User: What is the target, and where does the binder sit?

Reply: It is a DUF2794 domain-containing protein from Alphaproteobacteria, possibly a single domain. The site is an exposed strand and a neighbouring helix. All structures and effects here are computed by comparing modelled interfaces, not measured.

User: Here is the target: MVNLITLKGSRHTSHKLLFSKTELTKILNAYSNGVIKDHWRDYAIDQTGKISIFSIFKNSREKATFCITKRRESNKKLERFSLEYRLRTVEVSSNLDKILKRLENMPKLLKN

And the starting minibinder: DSRRRRAYEPVVRIRNLDPDQAELLRAAFRAAAKEVRDDSDEDSWLWFKASYSKVDGGNDITVRVRGGSRETLVRFAARAMDSFLDAQ

Here is the predicted structure of the unmutated complex.
Amino acid sequence: MVNLITLKGSRHTSHKLLFSKTELTKILNAYSNGVIKDHWRDYAIDQTGKISIFSIFKNSREKATFCITKRRESNKKLERFSLEYRLRTVEVSSNLDKILKRLENMPKLLKN
Amino acid sequence: DSRRRRAYEPVVRIRNLDPDQAELLRAAFRAAAKEVRDDSDEDSWLWFKASYSKVDGGNDITVRVRGGSRETLVRFAARAMDSFLDAQ
């Protein structure tokens, strides 16, 4: 009954991180610049099957101040990024560079 | 305040990992630390502490990192993520 063509060695049904190495490098660089400028302190990554979230915190015990979300559309392989500030979406783009440029400008407004 | 000059110690949290992913991530952090220390000059140093907490249906890994420079911390985090992605 068992027909086990490639059953062994199958990957577990785990939630893979959707950010590519290039994307995560860009995000981490932007995060690091904000740390130096004292805009924020910590980050977290959350993953599910089709969505990954990079969350940025001004304080480790509070809600995230910024979130960068990547979502993959399964049928089209379109990848979409969004930036949220305190749970409000402020930018959506397929171009991560636009998201990160928006993020870089947000803390300047918050200082005043 | 522009007067603060202390070294920053980021906390990295990765959430909703299954046990196999959590082990891969821990191994990736260990490997990244070794590579960064081996490539660093005399004033570069790095240590980290990873702690585990179980959360509904998954595991959270929190990594506290200290190093001699921001560049060292950024390279460590990037190398750890590269290793984790390669192992999946």

Swaps always refer to the binder. In the first mutant, Asp18 has no steady contact, Gln21 hydrogen-bonds to target His15 and Gln47, and Arg70 rests on target Ile36. Could p.Asp18Glu + p.Gln21Ile + p.Arg70Asn boost predicted binding?

Reply: No, it is predicted to reduce binding, so the start remains the running best. No reliable pose emerges. Isoleucine cannot make Gln21's side-chain hydrogen bonds, though any of the swaps could be responsible.

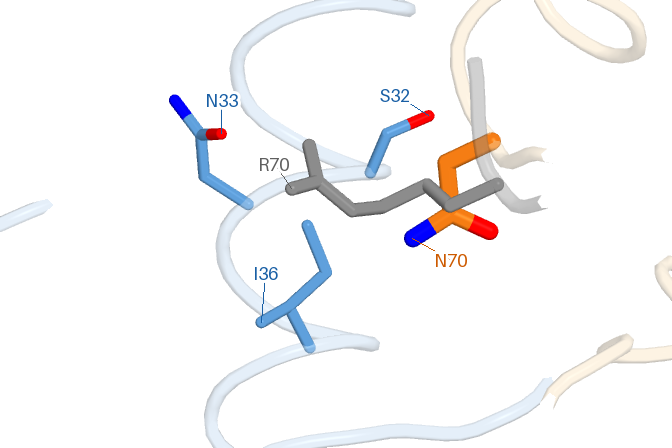
Swap p.Arg70Asn by target Ser32, Asn33 and Ile36, with the old side chain gray, the new orange and the target blue. Dashes in these pictures mark polar contacts in a single prediction; some don't hold up in repeat predictions, and the text doesn't count them.

User: Val11 touches target Asp42 and pairs backbones with Tyr43; Ala78 has no steady contact. How would p.Val11Thr + p.Ala78Lys fare?

Reply: It is expected to fare better, and both are kept. Thr11 adds a backbone hydrogen bond to Asp42, Lys78 hydrogen-bonds to target Asn29, and binder Ile14 meets target Ile45. Either new polar contact may help.

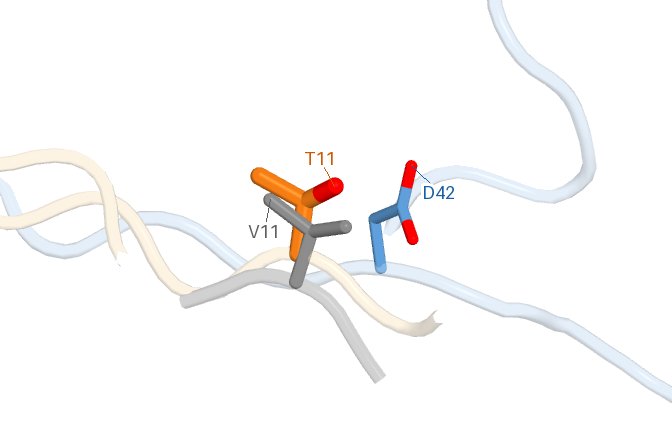
Swap p.Val11Thr beside target Asp42.

User: Arg15 pairs backbones with target Ile45 and salt-bridges Asp46. Is p.Arg15Ile a gain or a loss?

Reply: A predicted loss, so Arg15 stays. The docking becomes uncertain, probably because isoleucine cannot complement Asp46's negative charge.

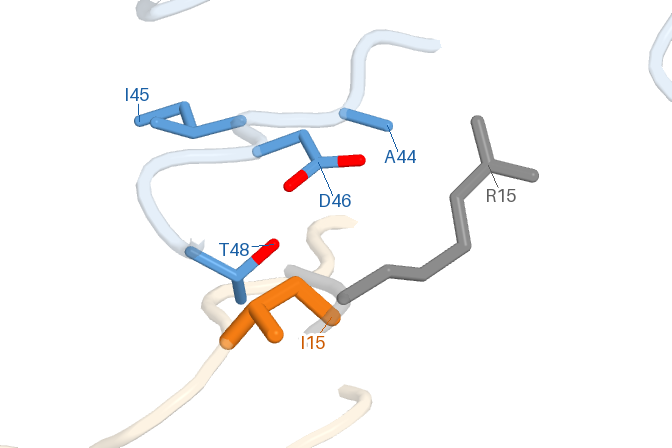
Swap p.Arg15Ile near target Ala44, Ile45, Asp46 and Thr48.

User: Asn16 hydrogen-bonds to the backbone of target Gln47. Does p.Asn16Trp improve on the running best?

Reply: No, predicted binding declines, with no dependable pose, and Asn16 stays. A bulky ring probably cannot replace the small amide's bond.

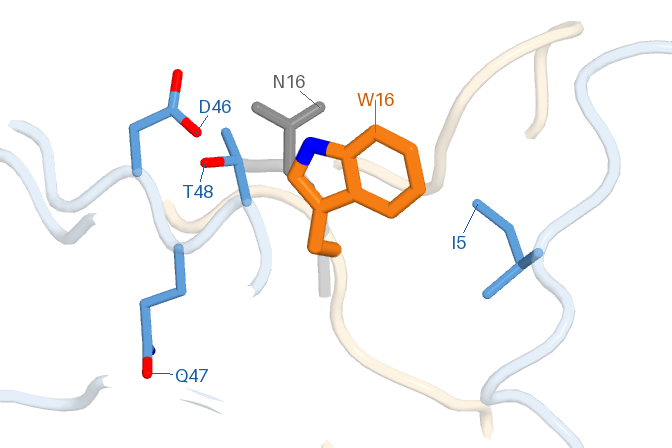
Swap p.Asn16Trp near target Ile5, Asp46, Gln47 and Thr48.

User: Gly67, in the third strand, has no steady contact. Estimate whether p.Gly67Ser improves, impairs or maintains predicted binding.

Reply: It is predicted to improve binding and is kept. Ser67 makes no lasting contact either, while binder Arg13 and Val74 leave target Phe57 and Val35, respectively. The contacts don't explain the gain.

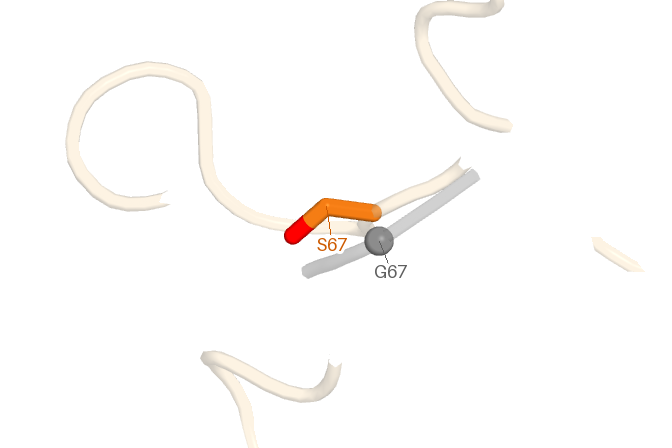
Swap p.Gly67Ser, old binder overlaid on the new pose, with no target residue close enough to draw.

User: Ala87, ending the second helix, also lacks a steady contact. Does the binder do better with p.Ala87Ile?

Reply: No, it is predicted to do worse, so Ala87 stays. Ile87 finds no partner, the pose shifts, and binder Arg70 leaves target Val35. The effect may be indirect.

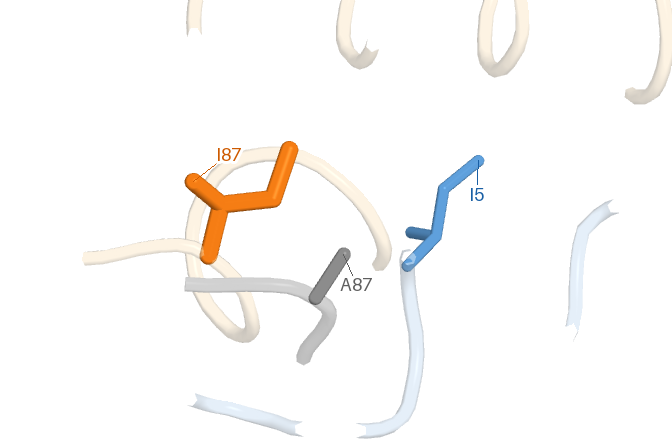
Swap p.Ala87Ile near target Ile5, old binder overlaid on the new pose.

User: Arg3 and Ala87 have no steady contacts, and Gln21 now grazes target His15 and Lys16. Could p.Arg3Glu + p.Gln21His + p.Ala87Phe boost predicted binding?

Reply: No, it is expected to reduce binding, and all are dropped. None of the new residues engages the target. The pose shifts, and new bonds from binder Asn16 and Asp18 to target Lys16 apparently don't compensate.

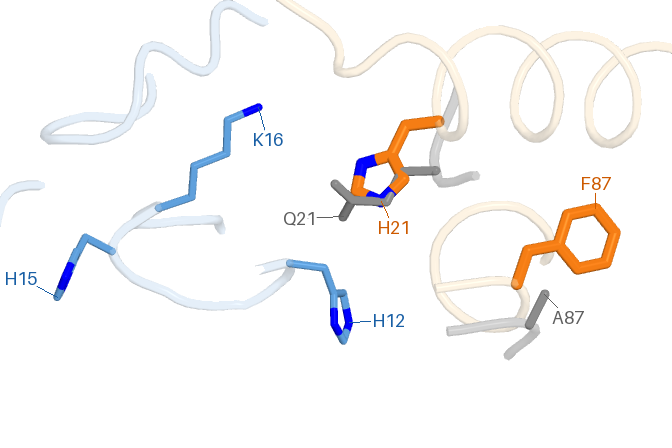
Swaps p.Gln21His + p.Ala87Phe, with target His12, His15 and Lys16.

User: Arg13 pairs backbones with target Ile45, which Ile14 brushes. How would p.Arg13Val + p.Ile14Leu fare?

Reply: It is predicted to fare worse, so neither is kept. Both new residues only skim Ile45. The lost backbone pairing may be the cost, though the swaps can't be separated.

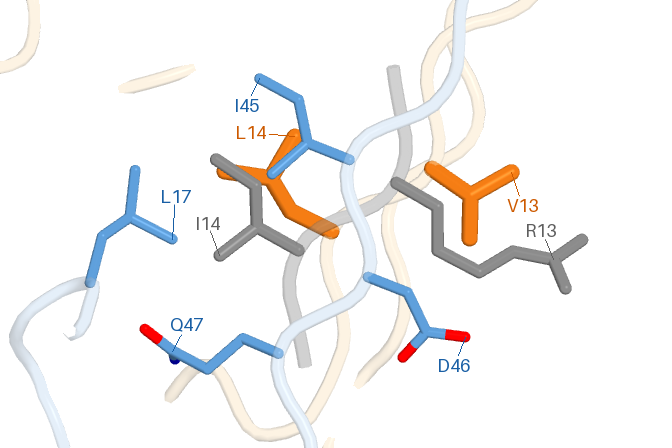
Swaps p.Arg13Val + p.Ile14Leu near target Leu17, Ile45, Asp46 and Gln47.

User: Leu85, on the second helix, lies against target Lys21. Is p.Leu85Lys a gain or a loss?

Reply: A large predicted loss, with no credible pose, so it is discarded. Leucine probably covers the hydrocarbon stem of Lys21, where a charge would be costly to bury.

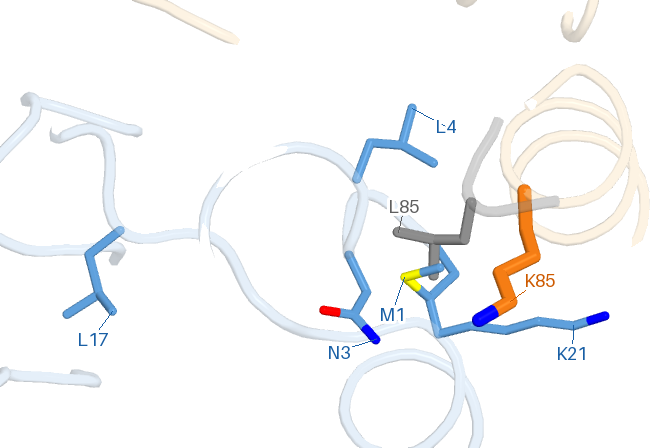
Swap p.Leu85Lys near target Met1, Asn3, Leu4, Leu17 and Lys21.

User: Thr11 pairs with target Tyr43, Arg70 touches Val35 and Ile36 and salt-bridges Asp38, and Asp86 salt-bridges target Lys21. Does p.Thr11Lys + p.Arg70Glu + p.Asp86Phe improve on the running best?

Reply: No, predicted binding declines sharply, and none is kept. The model finds no convincing placement. Removing both salt bridges and putting an acid beside Asp38 are plausible causes, though no swap is isolated.

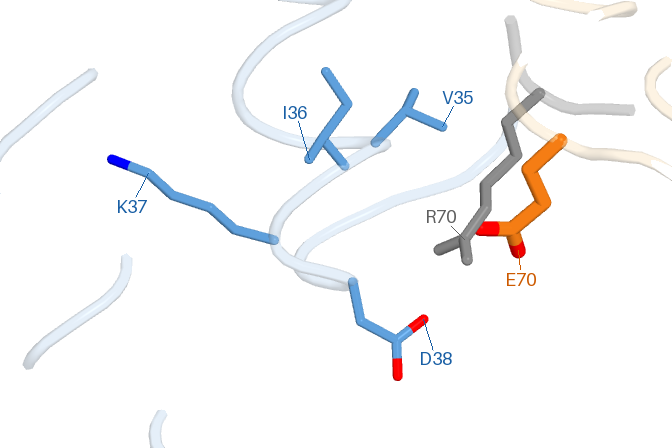
Swap p.Arg70Glu near target Val35, Ile36, Lys37 and Asp38.

User: Back to Leu85, against target Lys21. Estimate the effect of p.Leu85Glu.

Reply: It is predicted to impair binding severely, again without a reliable pose, and is dropped. Glutamate might have paired with Lys21, yet both charges do badly here, suggesting a need for nonpolar packing.

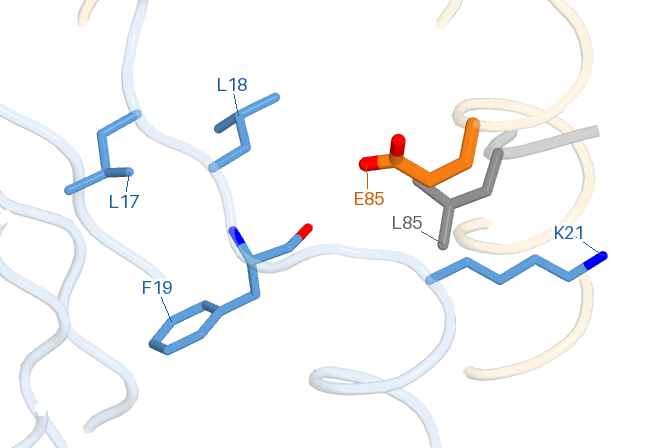
Swap p.Leu85Glu near target Leu17, Leu18, Phe19 and Lys21.

User: Ala77 lightly touches target Leu28 and Tyr43. Does the binder do better with p.Ala77Val?

Reply: No, predicted binding is about the same, so Ala77 stays. Val77 nestles against Tyr43, binder Arg13 salt-bridges target Asp46 and binder Val74 regains target Val35, but binder Lys78 stops packing on target Asn29. These changes may cancel.

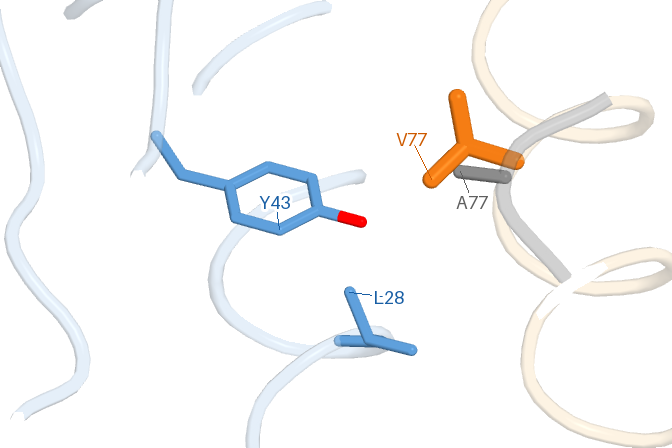
Swap p.Ala77Val beside target Leu28 and Tyr43.

User: Leu85 still rests on target Lys21. Could p.Leu85Met boost predicted binding?

Reply: Yes, it is expected to, and it joins the running best. Met85 reaches target Leu24 as well as Lys21, and binder Val74 meets target Val35. A longer, flexible nonpolar chain seems to fill this patch better.

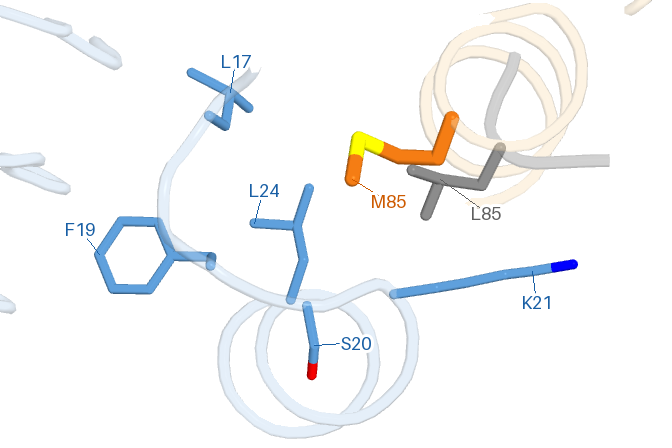
Swap p.Leu85Met near target Leu17, Phe19, Ser20, Lys21 and Leu24.

User: Val12 lies on target Tyr43, and Gly58, in a loop, has no steady contact. How would p.Val12Ala + p.Gly58Arg fare?

Reply: It is predicted to fare better, and both carry forward. Ala12 still touches Tyr43, Arg58 leans on and hydrogen-bonds to target His15, and binder Arg13 packs against target Ala44. Arginine's reach may help, but the credit can't be divided.

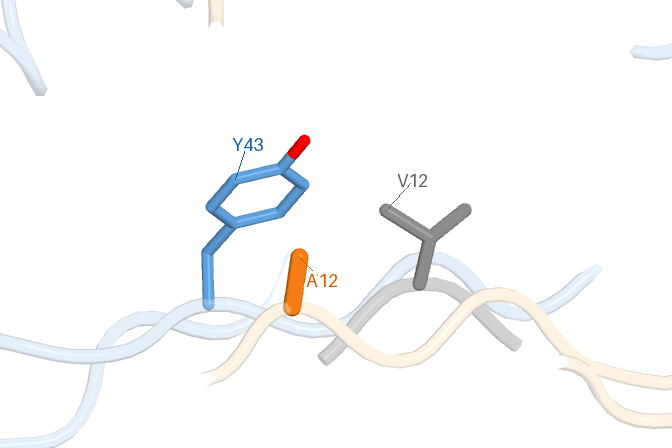
Swap p.Val12Ala beside target Tyr43, old binder overlaid on the new pose.

User: Pro10 touches target Arg41, Arg13 pairs with Tyr43 and Ile45, and Arg70 contacts Val35, Ile36 and Asp38. Is p.Pro10Ile + p.Arg13Lys + p.Arg70Lys a gain or a loss?

Reply: A predicted gain, and all are kept. Ile10 packs against Tyr43, Lys13 preserves the pairing, and Lys70 keeps the Asp38 salt bridge while hydrogen-bonding to Ile36's backbone. Binder Thr11 also settles on target Asp42. Adding contacts while conserving charges may explain the joint effect.

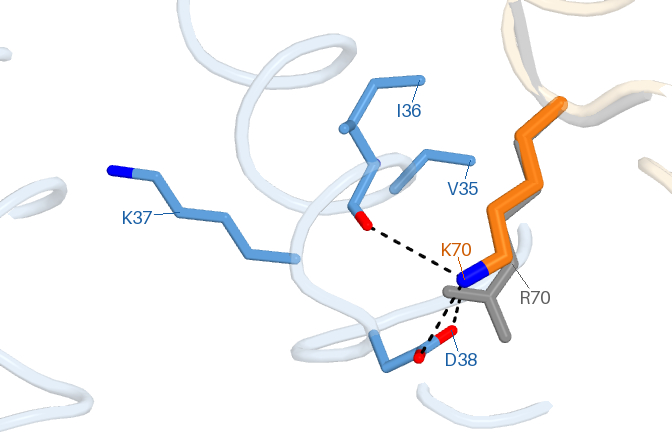
Swap p.Arg70Lys near target Val35, Ile36, Lys37 and Asp38.

User: Ala12 sits on target Tyr43, which Phe29 grazes. Does p.Ala12Gly + p.Phe29Trp improve on the running best?

Reply: No, predicted binding is on a par, and neither is kept. Gly12 hardly reaches Tyr43, Trp29 has no steady contact, and binder Gln21 loses its bond to target His15. Binder Ile10 and Asp82 gain target Val35 and Lys21, respectively, perhaps offsetting that.

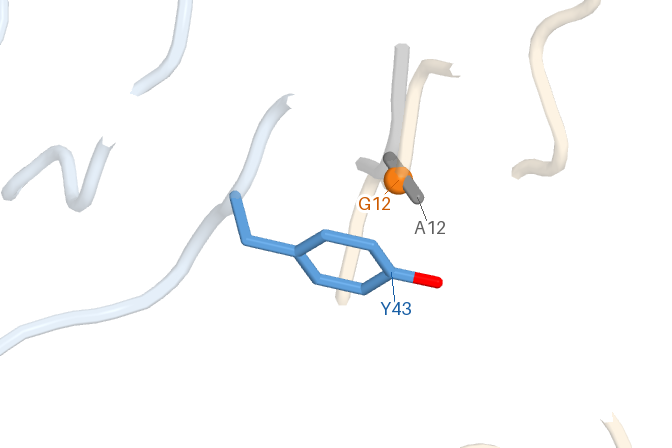
Swap p.Ala12Gly beside target Tyr43.

User: Which design is best overall?

Reply: The one carrying p.Pro10Ile + p.Val11Thr + p.Val12Ala + p.Arg13Lys + p.Gly58Arg + p.Gly67Ser + p.Arg70Lys + p.Ala78Lys + p.Leu85Met. It has a confidently modelled interface and is predicted to bind far better than the start.

Its sequence: DSRRRRAYEITAKIRNLDPDQAELLRAAFRAAAKEVRDDSDEDSWLWFKASYSKVDGRNDITVRVRSGSKETLVRFAKRAMDSFMDAQ

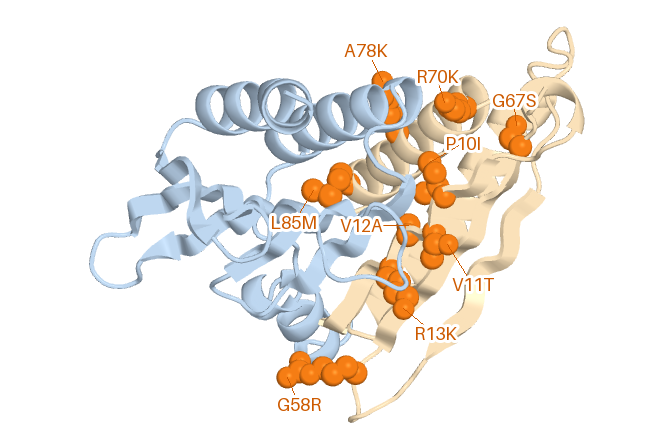
The final complex, target pale blue and binder pale orange, with side chains that differ from the start as orange spheres.

User: What does this target want from a binder?

Reply: The predictions favor a strand whose positions 11, 13 and 15 pair backbones with target Tyr43 and Ile45. Nonpolar residues at 10 and 12 cover Tyr43, Arg15 complements target Asp46, and the amides of Asn16 and Gln21 bond to target Gln47.

On the second helix, they favor nonpolar Val74 against target Val35 and Ile36, and methionines at 81 and 85 against the target's Leu17, Leu24 and Leu28 patch. Around these sit a positive residue at 70 for target Asp38, a hydrogen-bond donor at 78 for Asn29, and an acid at 86 for Lys21, though none is tested alone.

They disfavor either charge at 85 most clearly, along with isoleucine at 15, tryptophan at 16 and added bulk at 87.